# A helical minibinder against the protein component of ribonuclease P

## The starting design on its target

The starting design is a helical minibinder of 84 residues, directed against the ribonuclease P protein component from Bacteroidota. Every structure and binding outcome described here is computed rather than measured.

Target sequence: MRHTFKKSERLSKEKWIKELFEKGSSFYLHPFKVIYIQHPDSALAHQVLITVPSRQFKKAVDRNKIKRRIREAFRTQKHLLLVAPAMAIGVLYTAKSIVSFAQIREKVLQVISTLNGLSNASALHKSNPE

Starting design: MTLYEKFKKDFNKSDVNEGMLIDLFGKKKSDKIMKDLKKIFKKIEKKYKKKGMSLEEILNDPKVQKESKREMAKHWAKYYLKNQ

This is the structural model for those sequences.
Amino acid sequence: MRHTFKKSERLSKEKWIKELFEKGSSFYLHPFKVIYIQHPDSALAHQVLITVPSRQFKKAVDRNKIKRRIREAFRTQKHLLLVAPAMAIGVLYTAKSIVSFAQIREKVLQVISTLNGLSNASALHKSNPE
Amino acid sequence: MTLYEKFKKDFNKSDVNEGMLIDLFGKKKSDKIMKDLKKIFKKIEKKYKKKGMSLEEILNDPKVQKESKREMAKHWAKYYLKNQ
């Protein structure tokens, strides 16, 4: 059975995408630009949209490959996103070339770690200062 | 200074800005989207002038700024969904 994202985990409703663009905060973490907001509907799960610019990647096959790799990296690591309440997240692919899946998976993990740190309450104090 | 020009200046100070639009759609499409927004903001400006507001009042009115940001976000969301 093939399953990239559950429908409840895709940010696809215009009103929520509008909220993300209207009120979102952002950070850069190569090969991504990430925009995020606390989800306006607190009853929903984390929702993610993924954008691969058609100007940079003219072949739909390449864009869909990149999107699928990012979705798979999120699907397998989403349990590590500990922020509560849930977030609405936009992930923009900003690199000019197709980055390896291994690197995408590593960088998605770093995105999740950054989002956890921004929520603060889930961030643990380090026991080893250096 | 027009409503569009003031909005664009203020908008580019925030996290979700014209740079984000370029990242989303590329420079050429972003310029088209901003051109469409300029038309939208001309209509908003005309609406409030018809209600008797001066340009200075329009540029500094929080309700006008909130409406302008909402219309920008609505326009971007539609473009995003169309380009999925």

The binder's fifth helix lies along a helical stretch of the target bearing E14, I17, K18, F21 and E22. Binder residues K69 and R70 meet target E22 at one end, while K78 and L81 meet target E14 at the other. Between them, binder A73, W76 and Y80 gather around target F21, and Y80 reaches on to the adjoining strands. The binder's second helix sets M20 and L24 against those strands, and a nearby loop brings D15 and V16 alongside target residues G24 to S26.

Each variant is built on the best design so far, called the baseline, and is compared with it.

## The fifth helix around target F21 and E22

Once Y80F is introduced, the binder is predicted to bind the target far more loosely. The tyrosine rests against target I17, F21, L49 and T51 and forms a hydrogen bond with T51, whereas the phenylalanine variant cannot be placed reliably. Since the ring remains and only the hydroxyl goes, the starting design may depend on that bond. The baseline is unchanged.

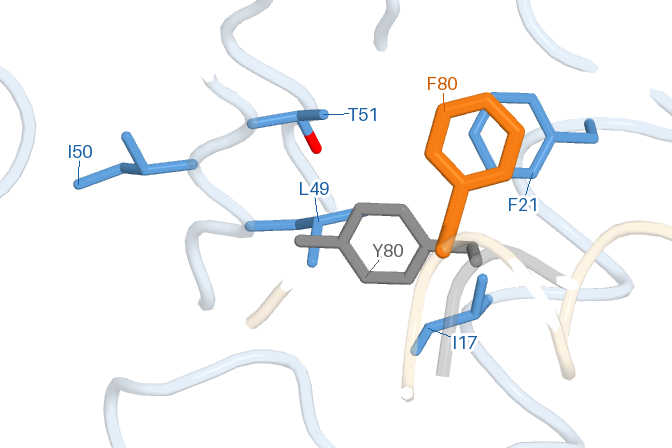
Y80F is shown with the old side chain in gray, the new one in orange, and target I17, F21, L49, I50 and T51 in blue. Each close-up shows one of several predicted models, with close polar atoms joined by dashes; a bond that most other predictions lack is treated as absent in the text.

After K69R, the binder is expected to hold the target far more tightly than the baseline does. Lysine lies against target E22 and hydrogen-bonds to its backbone. Arginine keeps these interactions and also bonds to the backbone of target F21. Its broad guanidinium group may suit the exposed carbonyls at the end of the target helix. K69R is carried forward.

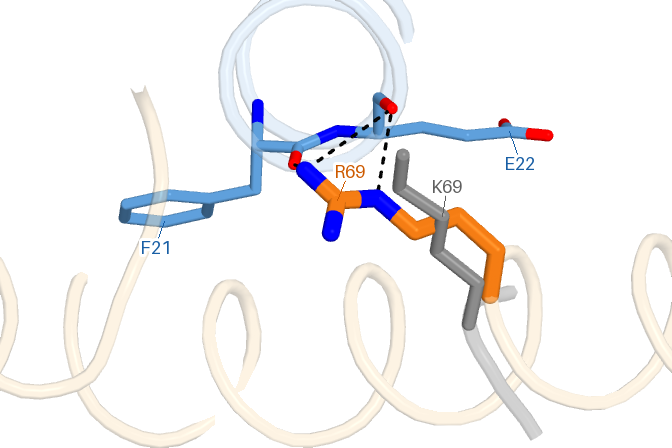
K69R is shown beside target F21 and E22.

With Y80F installed on this new baseline, the design is predicted to be a far inferior binder. The tyrosine has the same partners as before, including its hydrogen bond to target T51, and its replacement again leaves no dependable pose. Binder R69 apparently cannot make up for the missing hydroxyl, and Y80 stays.

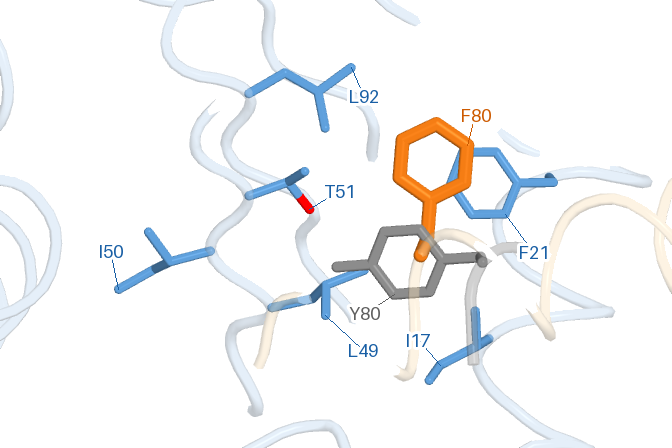
Y80F is shown among target I17, F21, L49, T51 and L92.

Once W76I is made, the modelled binding is tighter. Both tryptophan and isoleucine contact target F21, while binder R69 gives up its bond to the F21 backbone. The contacts do not explain the gain, although a compact aliphatic group may fit beside the target ring more easily than a bulky indole. W76I joins K69R in the baseline.

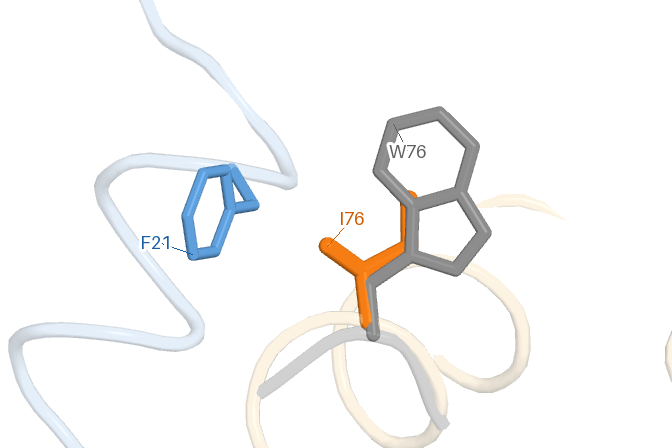
W76I is shown next to target F21.

After I22E and R69H together, the predicted hold on the target is far looser than the baseline's. Binder I22, in the second helix, hydrogen-bonds through its backbone to target R55, which the new glutamate only grazes. At position 69, both the baseline's arginine and the histidine make marginal contact with target E22. Elsewhere, binder V16 and L24 lose target G24 and L92 respectively, although binder D15 gains a hydrogen bond to target S26. The second helix may sit less well, but the two mutations cannot be separated here, and neither is kept.

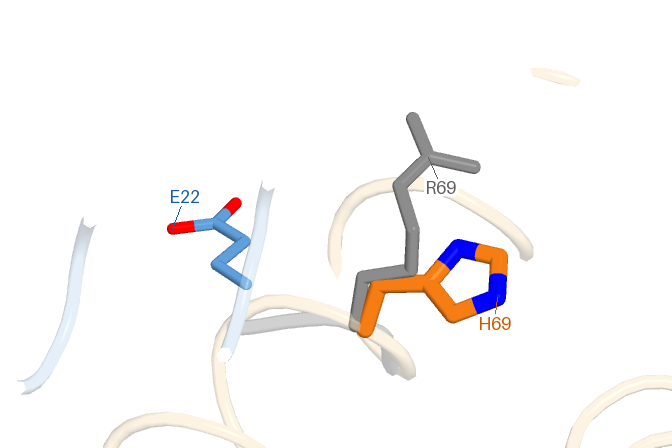
R69H is shown beside target E22.

With A73I and L81E installed, the design is expected to prove a far poorer binder. In the baseline, A73 sits against target F21 and E22, and L81 against target E14 and I17; the variant has no trustworthy placement. Isoleucine could crowd the alanine's site, and glutamate could be repelled by target E14 while giving up nonpolar contact with I17. Either might be responsible, and both are dropped.

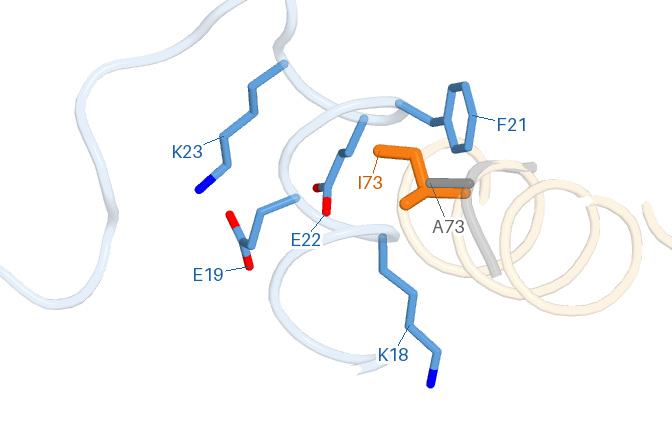
A73I is shown with the variant laid onto the earlier design's pose, near target K18, F21 and E22.

Once Y80F is made in the baseline carrying both K69R and W76I, the binder is predicted to bind about as before. Phenylalanine keeps target F21, L49 and T51 as neighbours but loses I17 and the hydrogen bond to T51. The hydroxyl's value therefore seems to depend on the rest of the interface, with binder I76 perhaps helping the pose survive without it. The baseline retains tyrosine.

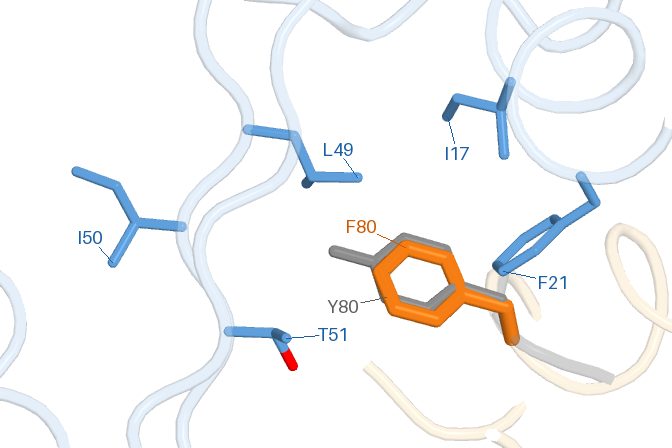
Y80F is shown with target I17, F21, L49, I50 and T51.

## The loops and neighbouring helix positions

After V16I and A73S, the binder is computed to hold the target more loosely than the baseline does. Isoleucine meets target F21, G24 and I35 just as valine does, and serine adds target K18 to the alanine's contacts with F21 and E22. No lost contact explains the decline. Extra bulk in the loop or a polar hydroxyl beside target F21 could be the cost, and the pair is set aside.

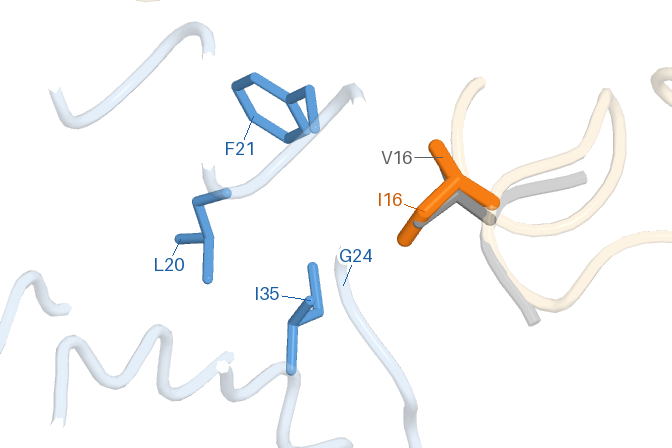
V16I is shown among target L20, F21, G24 and I35.

With Q84D installed, the design is predicted to be an inferior binder. The terminal glutamine brushes target I50, T51 and K67, whereas aspartate finds no lasting partner. Such faint contacts explain little, though a shorter, charged side chain may be less suited to the edge of this site. Q84 remains.

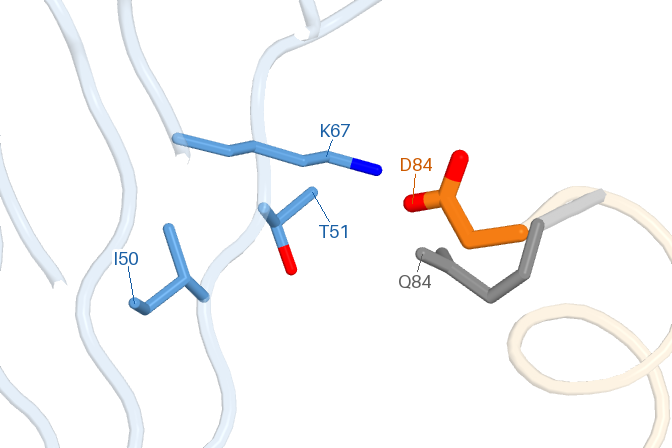
Q84D is shown near target I50, T51 and K67.

Once D15K is introduced, binding is expected to be far looser. The aspartate lies along target S25 and S26 and hydrogen-bonds to the S26 backbone, while lysine scarcely reaches S26. A short carboxylate can accept a bond from a backbone amide and a lysine side chain cannot, so the loop probably loses its attachment to this strand. The baseline keeps D15.

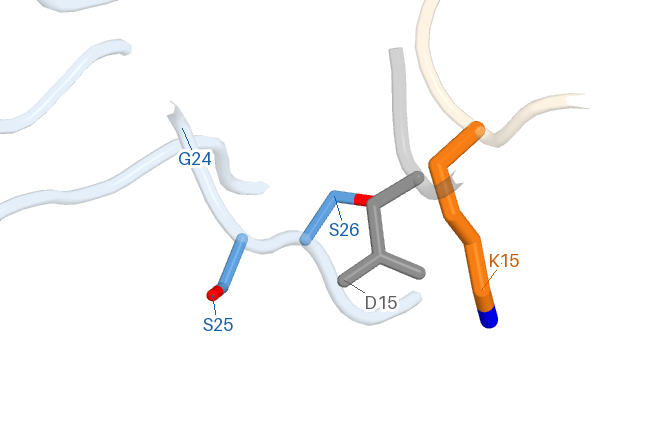
D15K is shown beside target G24, S25 and S26.

After M72Y and Y80F, the modelled hold is far weaker than the baseline's. Methionine lightly touches target F21 and E22, and tyrosine in its place makes no persistent contact. F80 again lacks target I17 and the bond to T51. The binder's loop also shifts: D15 trades target S25 and the S26 backbone for a salt bridge with target K33, and V16 leaves target G24. Binder M20 and I22 gain contact with target L92 and R55 respectively. Because Y80F alone is neutral on this baseline, the loss likely comes from M72Y or from the combination. Neither is retained.

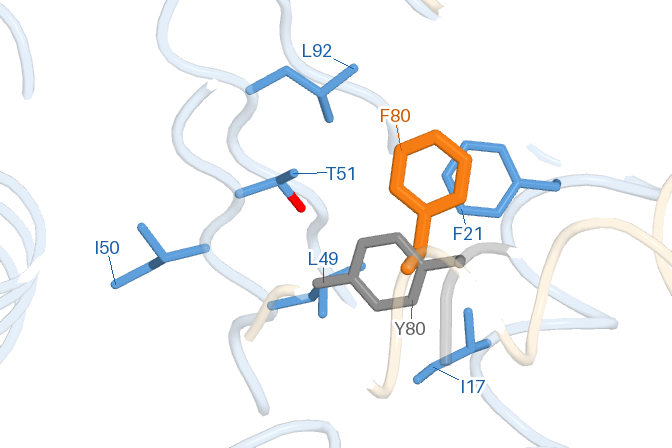
Y80F is shown against target I17, F21, L49, T51 and L92.

## Both helices across the target's strands and helical face

With I22L and D23H installed, the design is computed to be a weaker binder. Baseline residues I22 and D23 hydrogen-bond through their backbones to target R55, and D23 also forms a salt bridge with target K33 and rests on L92. Leucine has no stable partner, and histidine only skims target P53, L92 and T94. In the loop, binder D15 swaps its bond to the target S26 backbone for another to that serine, and V16 loses target G24. The loss of the charge pair and of the hold on R55 is a plausible cause, and both mutations are discarded.

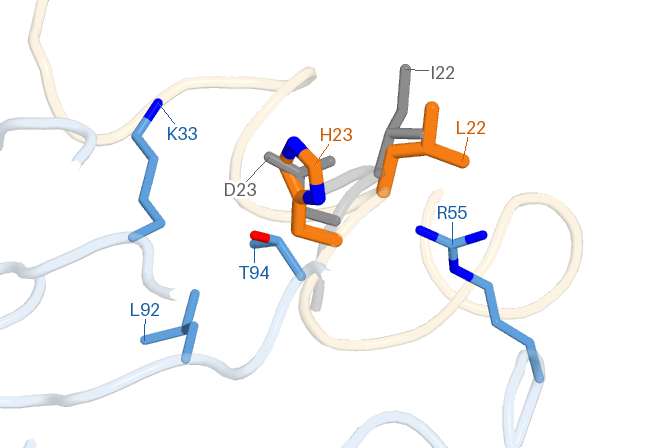
D23H and I22L are shown with target K33, R55, L92 and T94.

Once R69H is made alone, the binder is predicted to bind more loosely. Histidine contacts target E22 and bonds to its backbone, although arginine hardly engages E22 in this baseline. Meanwhile, binder V16 loses target G24 and I35. The local contacts do not account for the result, which may reflect a shift that loosens the loop. R69 is kept.

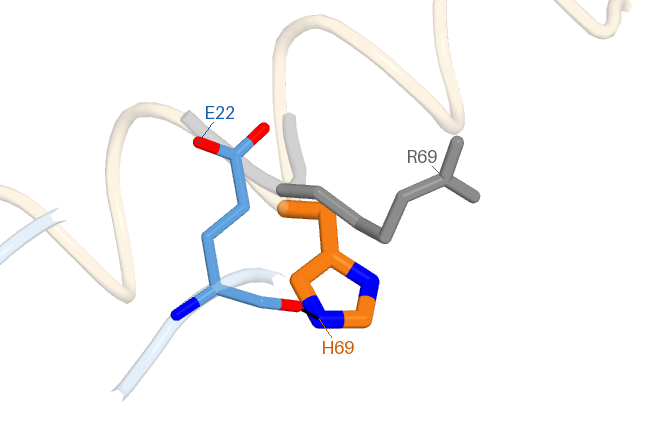
R69H is shown next to target E22.

After M20I and Y79Q, the binder is expected to hold the target more tightly than the baseline does. Isoleucine preserves the methionine's contacts with target K33 and I35 and adds L92, while neither residue at position 79 engages the target steadily. Binder V16, D23 and Y80 lose target I35, L92 and F21 respectively. A branched, less flexible side chain may suit this largely nonpolar patch of the strands, but an indirect contribution from Y79Q cannot be excluded. Both mutations enter the baseline.

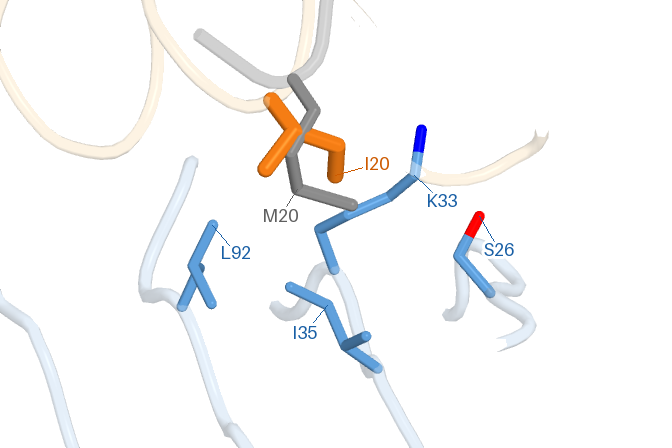
M20I is shown among target S26, K33, I35 and L92.

With L24S and A77E installed, the design is predicted to prove a much inferior binder. Leucine spans target F21, T51 and L92, and alanine fits against target I17 and K18; the variant settles into no reliable pose. Serine would remove much of a hydrophobic contact, while glutamate would push a larger, charged group toward target I17. Their shares of the loss are unknown, and the baseline stands.

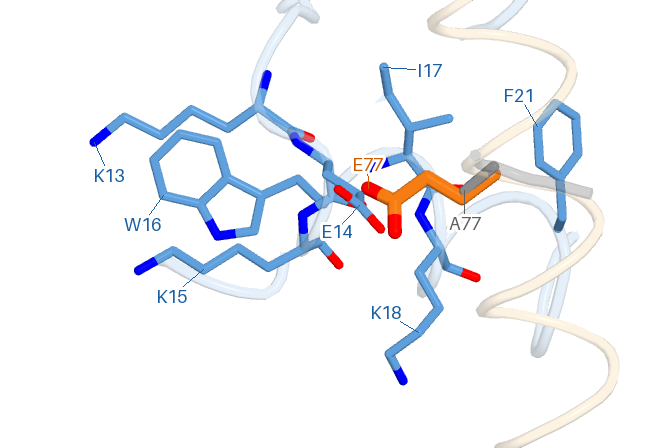
A77E is shown with the variant laid onto the earlier design's pose, near target E14, I17, K18 and F21.

Once D15T and A77F are introduced, the computed binding is far looser. Threonine reproduces the aspartate's contacts with target S25 and S26, hydrogen bonds included. Phenylalanine reaches target E14 and F21 as well as the alanine's partners, I17 and K18. However, binder K78 and L81 lose target E14, and Y80 exchanges target I17 for F21, while D23 regains target L92. This pattern suggests that the large ring props the end of the fifth helix away from the target, though D15T may also contribute. Neither is carried forward.

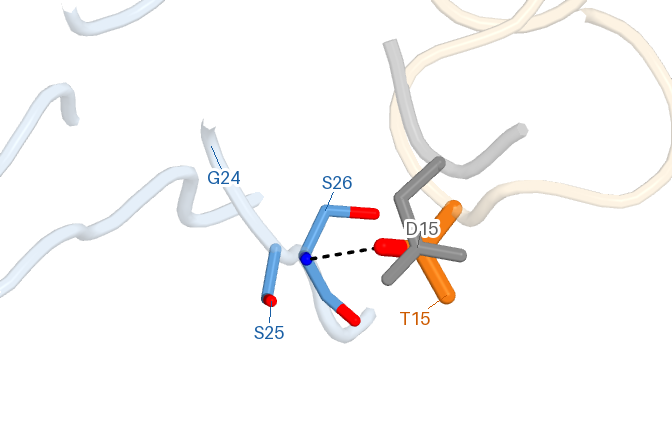
D15T is shown beside target G24, S25 and S26.

After L24I and K74M, the binder is predicted to hold the target about as tightly as the baseline does. Isoleucine covers target F21, T51 and L92 as leucine does, and methionine replaces lysine against target K18. Both exchanges roughly conserve size and aliphatic surface, which may be why the pair is tolerated. The baseline is left as it is.

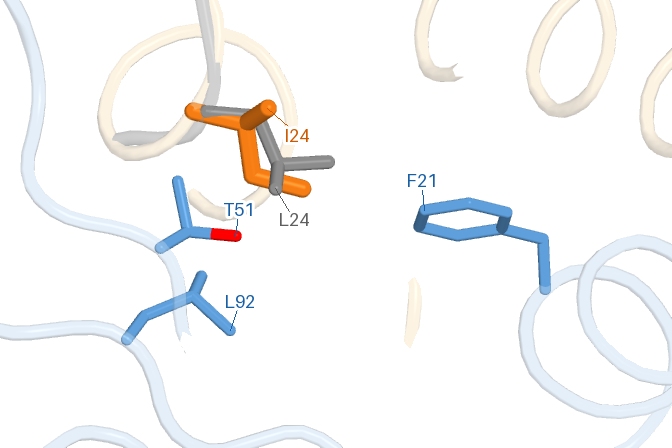
L24I is shown with target F21, T51 and L92.

## The interface as a whole

The best design carries M20I, K69R, W76I and Y79Q. It is predicted to bind far more tightly than the starting design, and its interface is modelled with confidence.

Final design: MTLYEKFKKDFNKSDVNEGILIDLFGKKKSDKIMKDLKKIFKKIEKKYKKKGMSLEEILNDPKVQKESRREMAKHIAKQYLKNQ

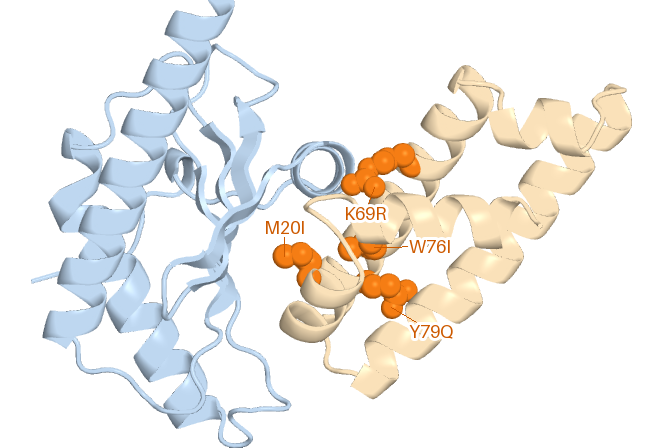
The whole final complex is shown with the target in pale blue, the binder in pale orange, and side chains that differ from the start as orange spheres.

The predictions favor a hydrophobic centre of medium-sized aliphatic side chains over target F21, I35 and L92. In the binder, this means isoleucine rather than tryptophan at 76 and, on the evidence of paired mutations, valine at 16, isoleucine at 20, and leucine or isoleucine at 24. Tyrosine is the safer choice at 80, where it bonds to target T51, since phenylalanine at best matches it and in some backgrounds fares far worse.

Around that centre, the predictions favor polar groups that can engage the target's backbone: binder D15 at target S26, and binder R69, in preference to lysine or histidine, at target E22. They also favor keeping binder I22 and D23, near target R55 and T94, and the terminal Q84. The changes to avoid are lysine at binder position 15 and aspartate at 84. Judging from paired mutations only, the same holds for tyrosine at 72, serine at 24, glutamate at 81, and larger or more polar replacements for A73 and A77, whose small side chains appear to let the fifth helix lie close against the target.